The target is a gamma-butyrobetaine hydroxylase-like domain-containing protein from Colwelliaceae.

Target sequence: MTNISKFTLNANHDFLEINLKNPSSEQNKPLSFSCEYLRIFAPSECQKAHSGKQATPNKIPQVFHKKNVQLSQIEPLGKHGHRFIFNDGFNDIYSTDHLITLSETFDANWSLYINGLSSTNSREESINFKAVT

Starting binder: GNITTIVEILPENSRYRKLEITYDEDTDKVEARVYDRKGKVRVFEFTRKSPFSIRFIFRLYKALILQ

Predicted starting complex, target first:
């Protein structure tokens, strides 16, 4: 029964810190996530990546173009965890265990994700107006 | 009861610096604390009854408080 005591969204809503309720006396460091990482490795996307129908060779979600995604809202759901609602219209339910696993596995997950990108399957939006000026 | 706090840091062009929302799972009480840049704190409290979505309450808070 692991509990989260606090979520902190930065001003840009692209970075999330999470404090657990009962850290050990030597462990009071918050978990830290880019919202892009949370969006790509959402529980439903991880499950889809591991399924036999759409499984990838490395079991990595095939979610792209989310470099600038923002977390719009966090909704507590009691023992089921928390619903994260993103500004791209996606939402999913994140358990505390899922968040801990994502924090622990970040280096491996992110390396595999980055190595699987291509010119069309990238982190960037396909076409945007930021290059105008 | 389990109490979860959701903190939103607000950008510098807002007249507010921080929104802090506390949800008490056992009572379904939601408390919003709005911090302005002059050190004042405004406190709002709602009680949500099932089946209302916490999402609706948080959207209402943002609409009412940050206007």

All structures and binding changes described here were predicted by a computer model, and none was measured.

## Step 1: L10V

The first substitution replaced the binder's Leu10, a loop residue that only grazed the target's Ala11, with valine. On a quick pass, L10V seemed to hurt predicted binding badly compared with the starting design.

The model could no longer place the binder on the target with confidence, a larger effect than such a faint contact explains. Valine branches closer to the backbone than leucine does, so it may have suited the shape of this loop less well. The starting design remained the best design so far.

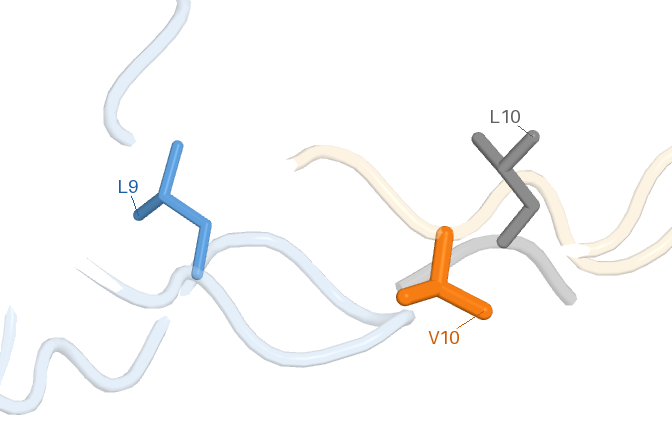
L10V laid onto the earlier design's pose near the target's Leu9, with the old side chain in gray, the new one in orange and the target in blue. In every panel, a dashed line is a polar contact in that particular model; only those that persist from model to model count as bonds in the text.

## Step 2: T4G

Thr4, on the binder's first strand, rested against the target's Phe7, and T4G removed its side chain. Applied to this binder, the substitution was predicted to be strongly detrimental to binding.

No reliable bound arrangement emerged. Glycine leaves nothing to lay against an aromatic ring, and its flexibility tends to destabilize strands, so either effect could have contributed. Thr4 stayed.

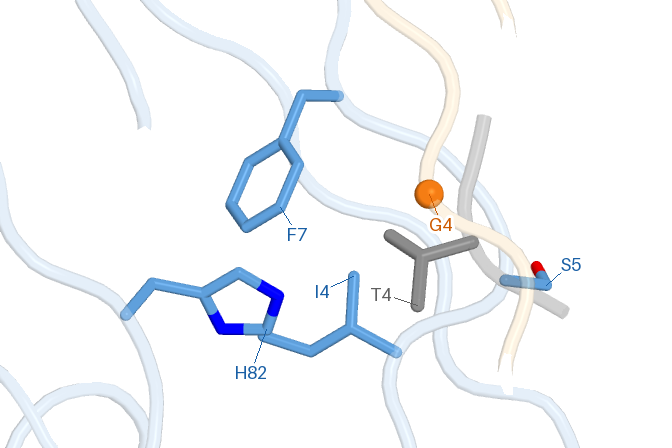
T4G with the target's Ile4, Ser5, Phe7 and His82.

## Step 3: T5D

Next along the strand, the binder's Thr5 became aspartate. The threonine had made backbone-to-backbone hydrogen bonds with the target's Ser5 and Phe7 and leaned on its Lys6. Carrying T5D, the modelled complex appeared far less stable than the best design so far.

The binder's position became uncertain, and the substitution was dropped. An acid beside a lysine can look attractive, but aspartate is much less comfortable in a strand than threonine. It probably undermined the backbone pairing between binder and target.

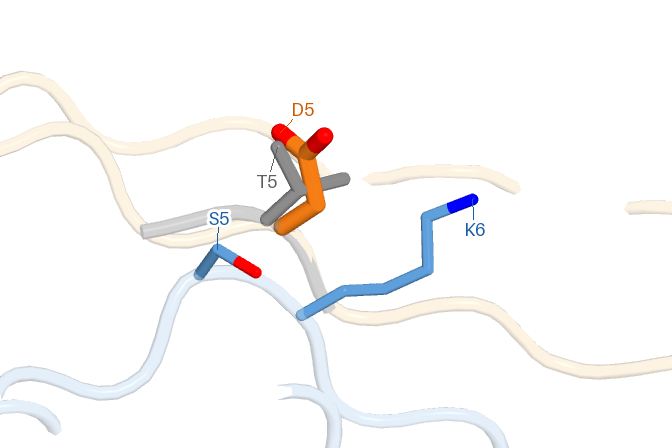
T5D beside the target's Ser5 and Lys6.

## Step 4: T4K

This step exchanged the binder's Thr4, which lay against the target's Phe7, for a long, positively charged lysine. In the prediction, T4K seemed to hurt binding severely.

Again the model found no convincing way to dock the binder, and threonine was retained. With both glycine and lysine faring poorly, the position may need a compact, branched side chain that supports the strand while fitting against the target's ring.

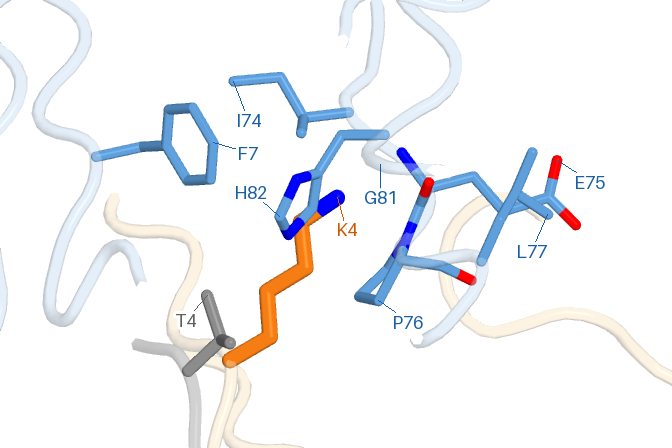
T4K laid onto the earlier design's pose, with target residues including Phe7, Ile74, Pro76 and His82.

## Step 5: Y23L

Tyr23, on the binder's second strand, sat against the target's Pro76. Replacing it with leucine was predicted to be detrimental to binding.

Leu23 still reached the proline, but the binder's helix lost contacts with the target's Glu75: packing from Ile54 and a hydrogen bond from the backbone of Arg55. Aromatic rings stack well on proline, and the smaller leucine may have supported this part of the interface less well. The tyrosine was kept.

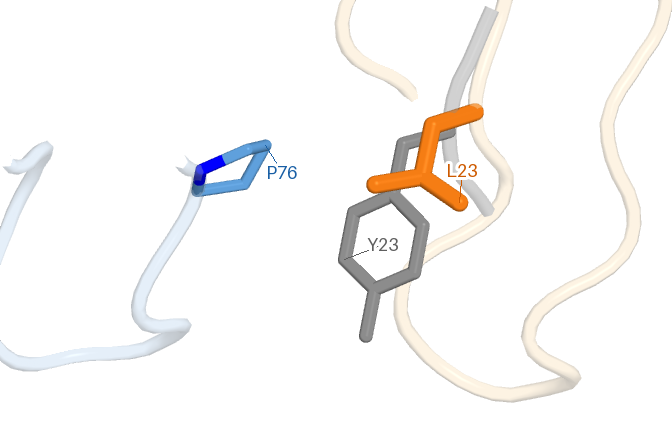
Y23L next to the target's Pro76.

## Step 6: Y23A

Y23A cut the same binder tyrosine, the partner of the target's Pro76, down to a methyl group. With alanine there, the computed complex appeared much less stable than the best design so far.

This variant had no dependable placement on the target and was set aside. Leucine had at least preserved the proline contact, whereas alanine was probably too short to fill the space.

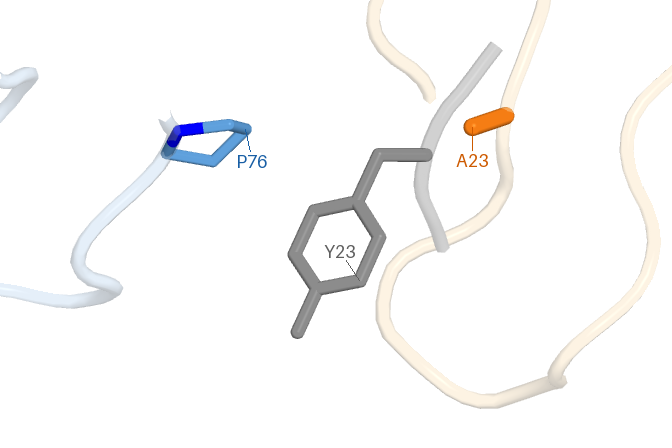
Y23A with the target's Pro76.

## Step 7: I9T

Ile9, on the binder's first strand, paired its backbone with the target's Leu9 and touched Asn10 and Ala11 in the following target loop. I9T made it smaller and more polar. At first look, the substitution seemed to hurt predicted binding.

Thr9 kept the backbone pairing and the Asn10 contact but no longer packed against Ala11. Farther away, the binder's Arg55 and Lys62 lost hydrogen bonds to the target's Glu75 and Ser72, respectively, and the binder's Phe58 came away from the target's Pro76. Since threonine suits strands well, the loss of nonpolar bulk was the likelier cause. The substitution was not kept.

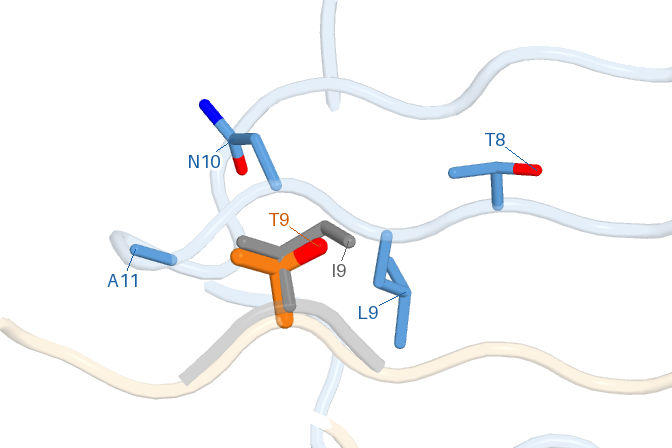
I9T alongside the target's Thr8, Leu9, Asn10 and Ala11.

## Step 8: E25A

The binder's Glu25 sat in a loop touching the target's Gly78. E25A, which removed its charge and most of its length, was predicted to be about neutral for binding.

Ala25 made no consistent contact with the target, which suggests that the glutamate had contributed little. With no clear gain, the starting design was still the best design so far.

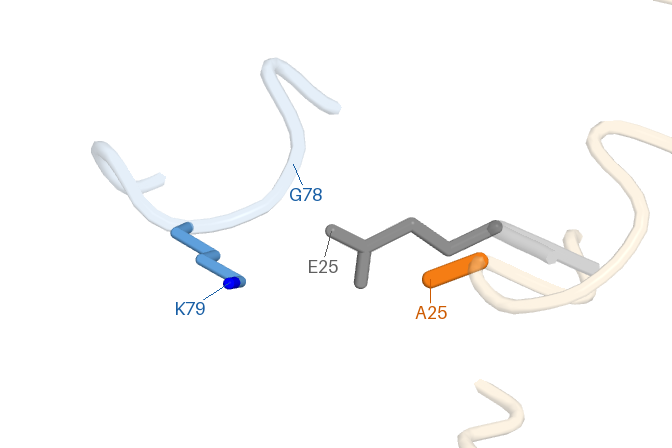
E25A near the target's Gly78 and Lys79.

## Step 9: R55G

R55G stripped the side chain from Arg55 in the binder's helix. On the target, this arginine formed a salt bridge with Glu75, rested on Ile85 and lay near the like-charged Arg83, while its backbone hydrogen-bonded to Gln73 and Glu75. Carrying R55G, the modelled complex appeared about as stable as the best design so far.

Gly55 only brushed Gln73 and Glu75. Elsewhere, the backbone of the binder's Gly1 gained a hydrogen bond to the target's Lys21, and the binder's Glu8 stopped packing against the target's His13. Repulsion from Arg83 may have offset the salt bridge, leaving the arginine worth less than its contacts suggested. The glycine was not carried forward.

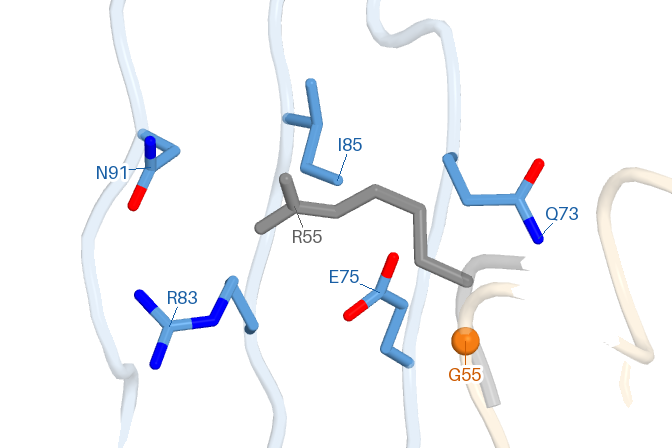
R55G among the target's Gln73, Glu75, Arg83, Ile85 and Asn91.

## Step 10: E8S

Glu8, on the binder's first strand, lay against the target's His13 and was shortened to serine. A quick pass on E8S suggested little change in predicted binding.

Ser8 hydrogen-bonded to His13 instead. Meanwhile, the binder's Ile54 lost its packing and Arg55 its backbone hydrogen bond with the target's Glu75, and the binder's Phe58 lost touch with the target's Pro76. The gain and losses may have balanced, or each may have mattered little. Glu8 stayed.

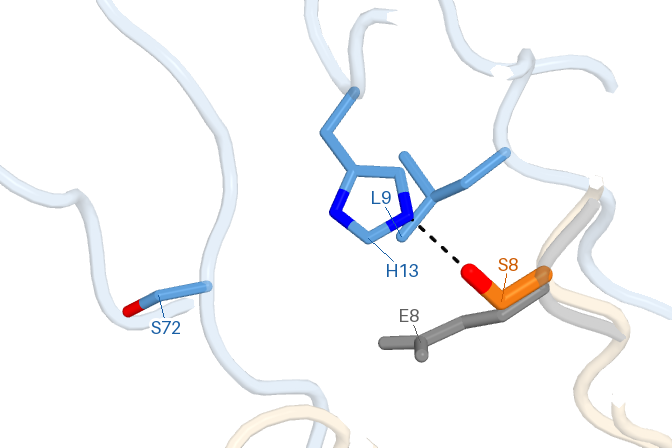
E8S with the target's Leu9, His13 and Ser72.

## Step 11: Y23R

Here arginine replaced the binder's Tyr23, offering the target's Pro76 a long side chain with a flat, charged tip. Applied to this binder, Y23R was predicted to be highly detrimental to binding.

The model could not settle on a bound structure, and the tyrosine remained. Taken with leucine and alanine, this suggested that the site wants a broad, largely nonpolar surface, which length alone does not supply.

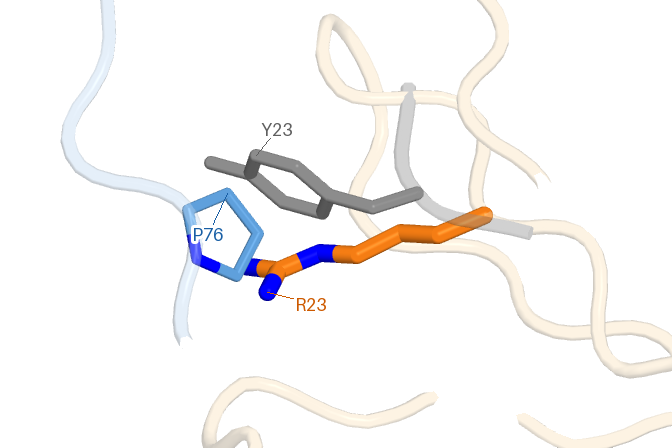
Y23R beside the target's Pro76.

## Step 12: I9W

I9W put tryptophan in place of the binder's Ile9, which paired with the backbone of the target's Leu9 and touched Asn10 and Ala11. With this substitution, the computed complex appeared far more stable than the best design so far.

Trp9 kept those contacts and added a hydrogen bond from its backbone to the target's His13. The binder's helix contacts changed too: Arg55 now met the target's Leu77, and Lys62 hydrogen-bonded to the target's Gln73. In exchange, Ile54's packing and Arg55's backbone bond with the target's Glu75 disappeared, as did Phe58's packing against Gln73.

The large ring plausibly covered the target's loop more fully and seated the binder better, consistent with the decline seen for the smaller threonine. The I9W variant became the best design so far.

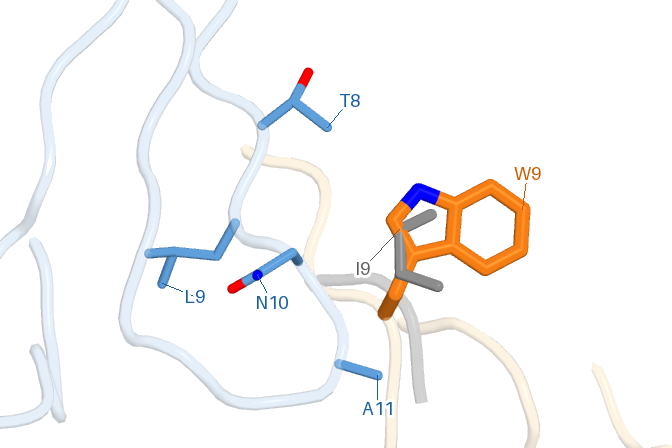
I9W with the target's Thr8, Leu9, Asn10 and Ala11.

## Step 13: I3W

In the design carrying I9W, the binder's loop residue Ile3 hydrogen-bonded through its backbone to the target's Lys21. Changing it to tryptophan was predicted to be beneficial for binding.

Trp3 made the same bond, and the neighbouring binder residue Thr4 gained packing against the target's Ile4. The new ring had no evident target contact of its own, so it may have helped indirectly by positioning the start of the strand. I3W/I9W became the best design so far.

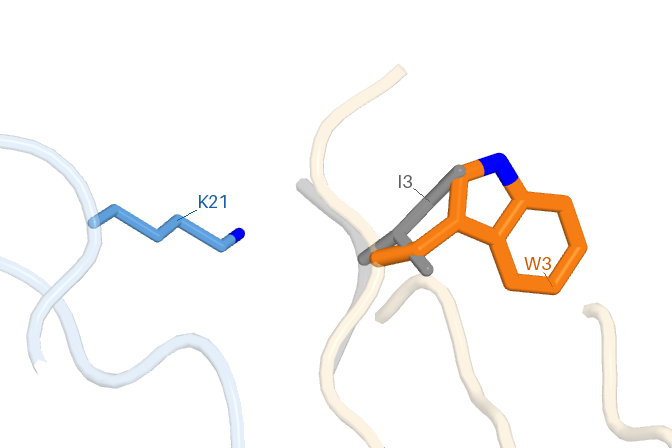
I3W near the target's Lys21.

## Step 14: I21L

Ile21, on the binder's second strand, had no lasting contact with the target, and I21L simply moved the branch in its side chain. In the model, the substitution seemed to hurt binding sharply relative to I3W/I9W.

Leu21 did not engage the target either, but the binder's Arg55 lost its contact with the target's Leu77, and the binder's Lys62 lost its hydrogen bond to the target's Gln73. One possibility is that altered packing within the binder shifted the helix, though the contacts alone do not explain so large a drop. Ile21 was retained.

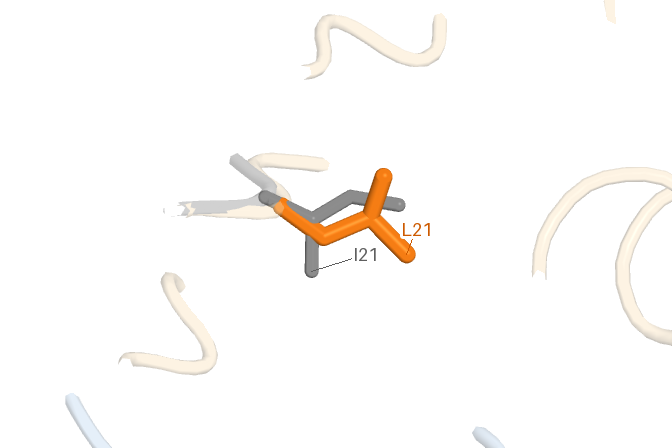
I21L in the binder, with no target residue close enough to be drawn.

## Step 15: W9H

W9H swapped the binder's Trp9 for a smaller, more polar ring. The tryptophan had rested on the target's Asn10 and Ala11, with its backbone bonded to the target's Leu9 and His13. Carrying W9H, the predicted complex appeared less stable than the best design so far.

His9 preserved all of these contacts, although the binder's Glu8 lost a hydrogen bond it had been making to His13. Touching the same residues need not mean covering them equally well, and tryptophan's larger nonpolar surface would explain its lead over histidine, isoleucine and threonine alike. Trp9 stayed.

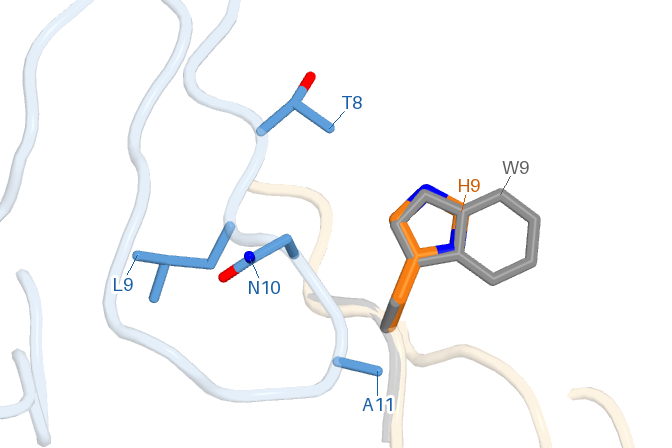
W9H beside the target's Thr8, Leu9, Asn10 and Ala11.

## Step 16: K62R

Lys62, in the binder's helix, hydrogen-bonded to the target at Gln73 and at the backbone of Ser72. K62R kept the positive charge while changing its shape, and was predicted to be detrimental to binding.

Arg62 made neither bond and only skimmed the target's His13, Ser72 and Gln73. The binder's Glu8 and Phe58 also lost packing against the target's Leu9 and Glu75, respectively. Lysine's compact tip probably fitted a spot that arginine's wider group could not, and the lysine was kept.

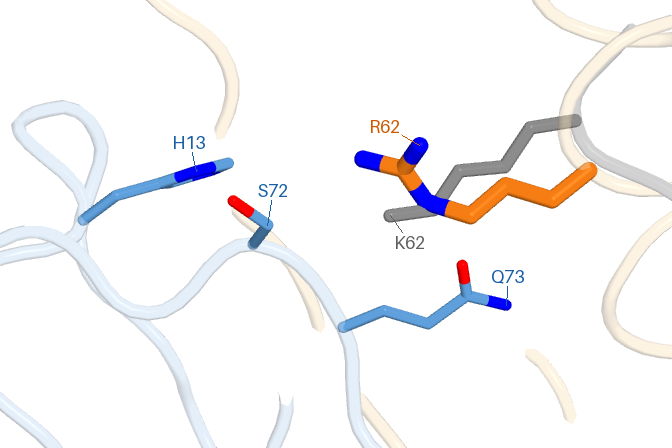
K62R with the target's His13, Ser72 and Gln73.

## The resulting design

The best design overall was I3W/I9W, with a confidently modelled interface and far better predicted binding than the starting binder.

Final binder: GNWTTIVEWLPENSRYRKLEITYDEDTDKVEARVYDRKGKVRVFEFTRKSPFSIRFIFRLYKALILQ

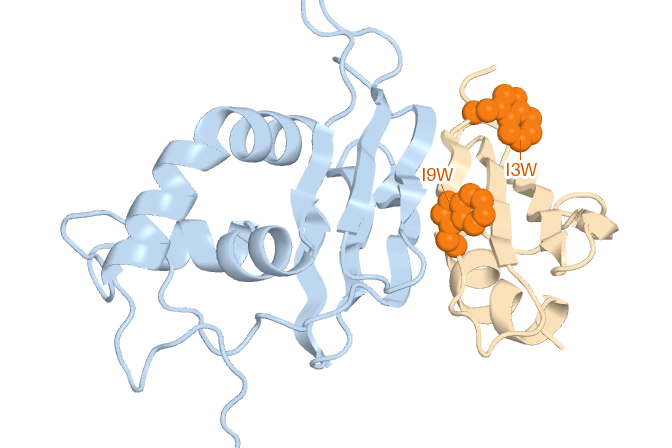
The whole final complex, with the target in pale blue, the binder in pale orange and the side chains introduced by I3W/I9W as orange spheres.

## What this target wants

The predictions favor a binder strand that pairs with the target's Ser5, Phe7 and Leu9, here through the backbones of Thr5, Val7 and Trp9. They favor strand-friendly threonine at binder positions 4 and 5, and a large aromatic side chain at position 9 against the target's Asn10 and Ala11. Tryptophan is also preferred to isoleucine at binder position 3, perhaps for indirect reasons.

Along the target's stretch from Ser72 to His82, they favor tyrosine at binder position 23, which in the final model lay on the target's Pro76 and hydrogen-bonded to its His82. Lysine at binder position 62 suits the target's Ser72 and Gln73. The binder's Ile6 and Phe58 added nonpolar packing, though neither was varied. Binder positions 8, 25 and 55 each tolerated a smaller, uncharged residue in the starting design.

The predictions argue against glycine or lysine at binder position 4, aspartate at 5, smaller polar residues at 9 and loss of the ring at 23. They also urge care with conservative substitutions: L10V, I21L and K62R all weakened predicted binding, the first two at positions with little or no direct contact with the target.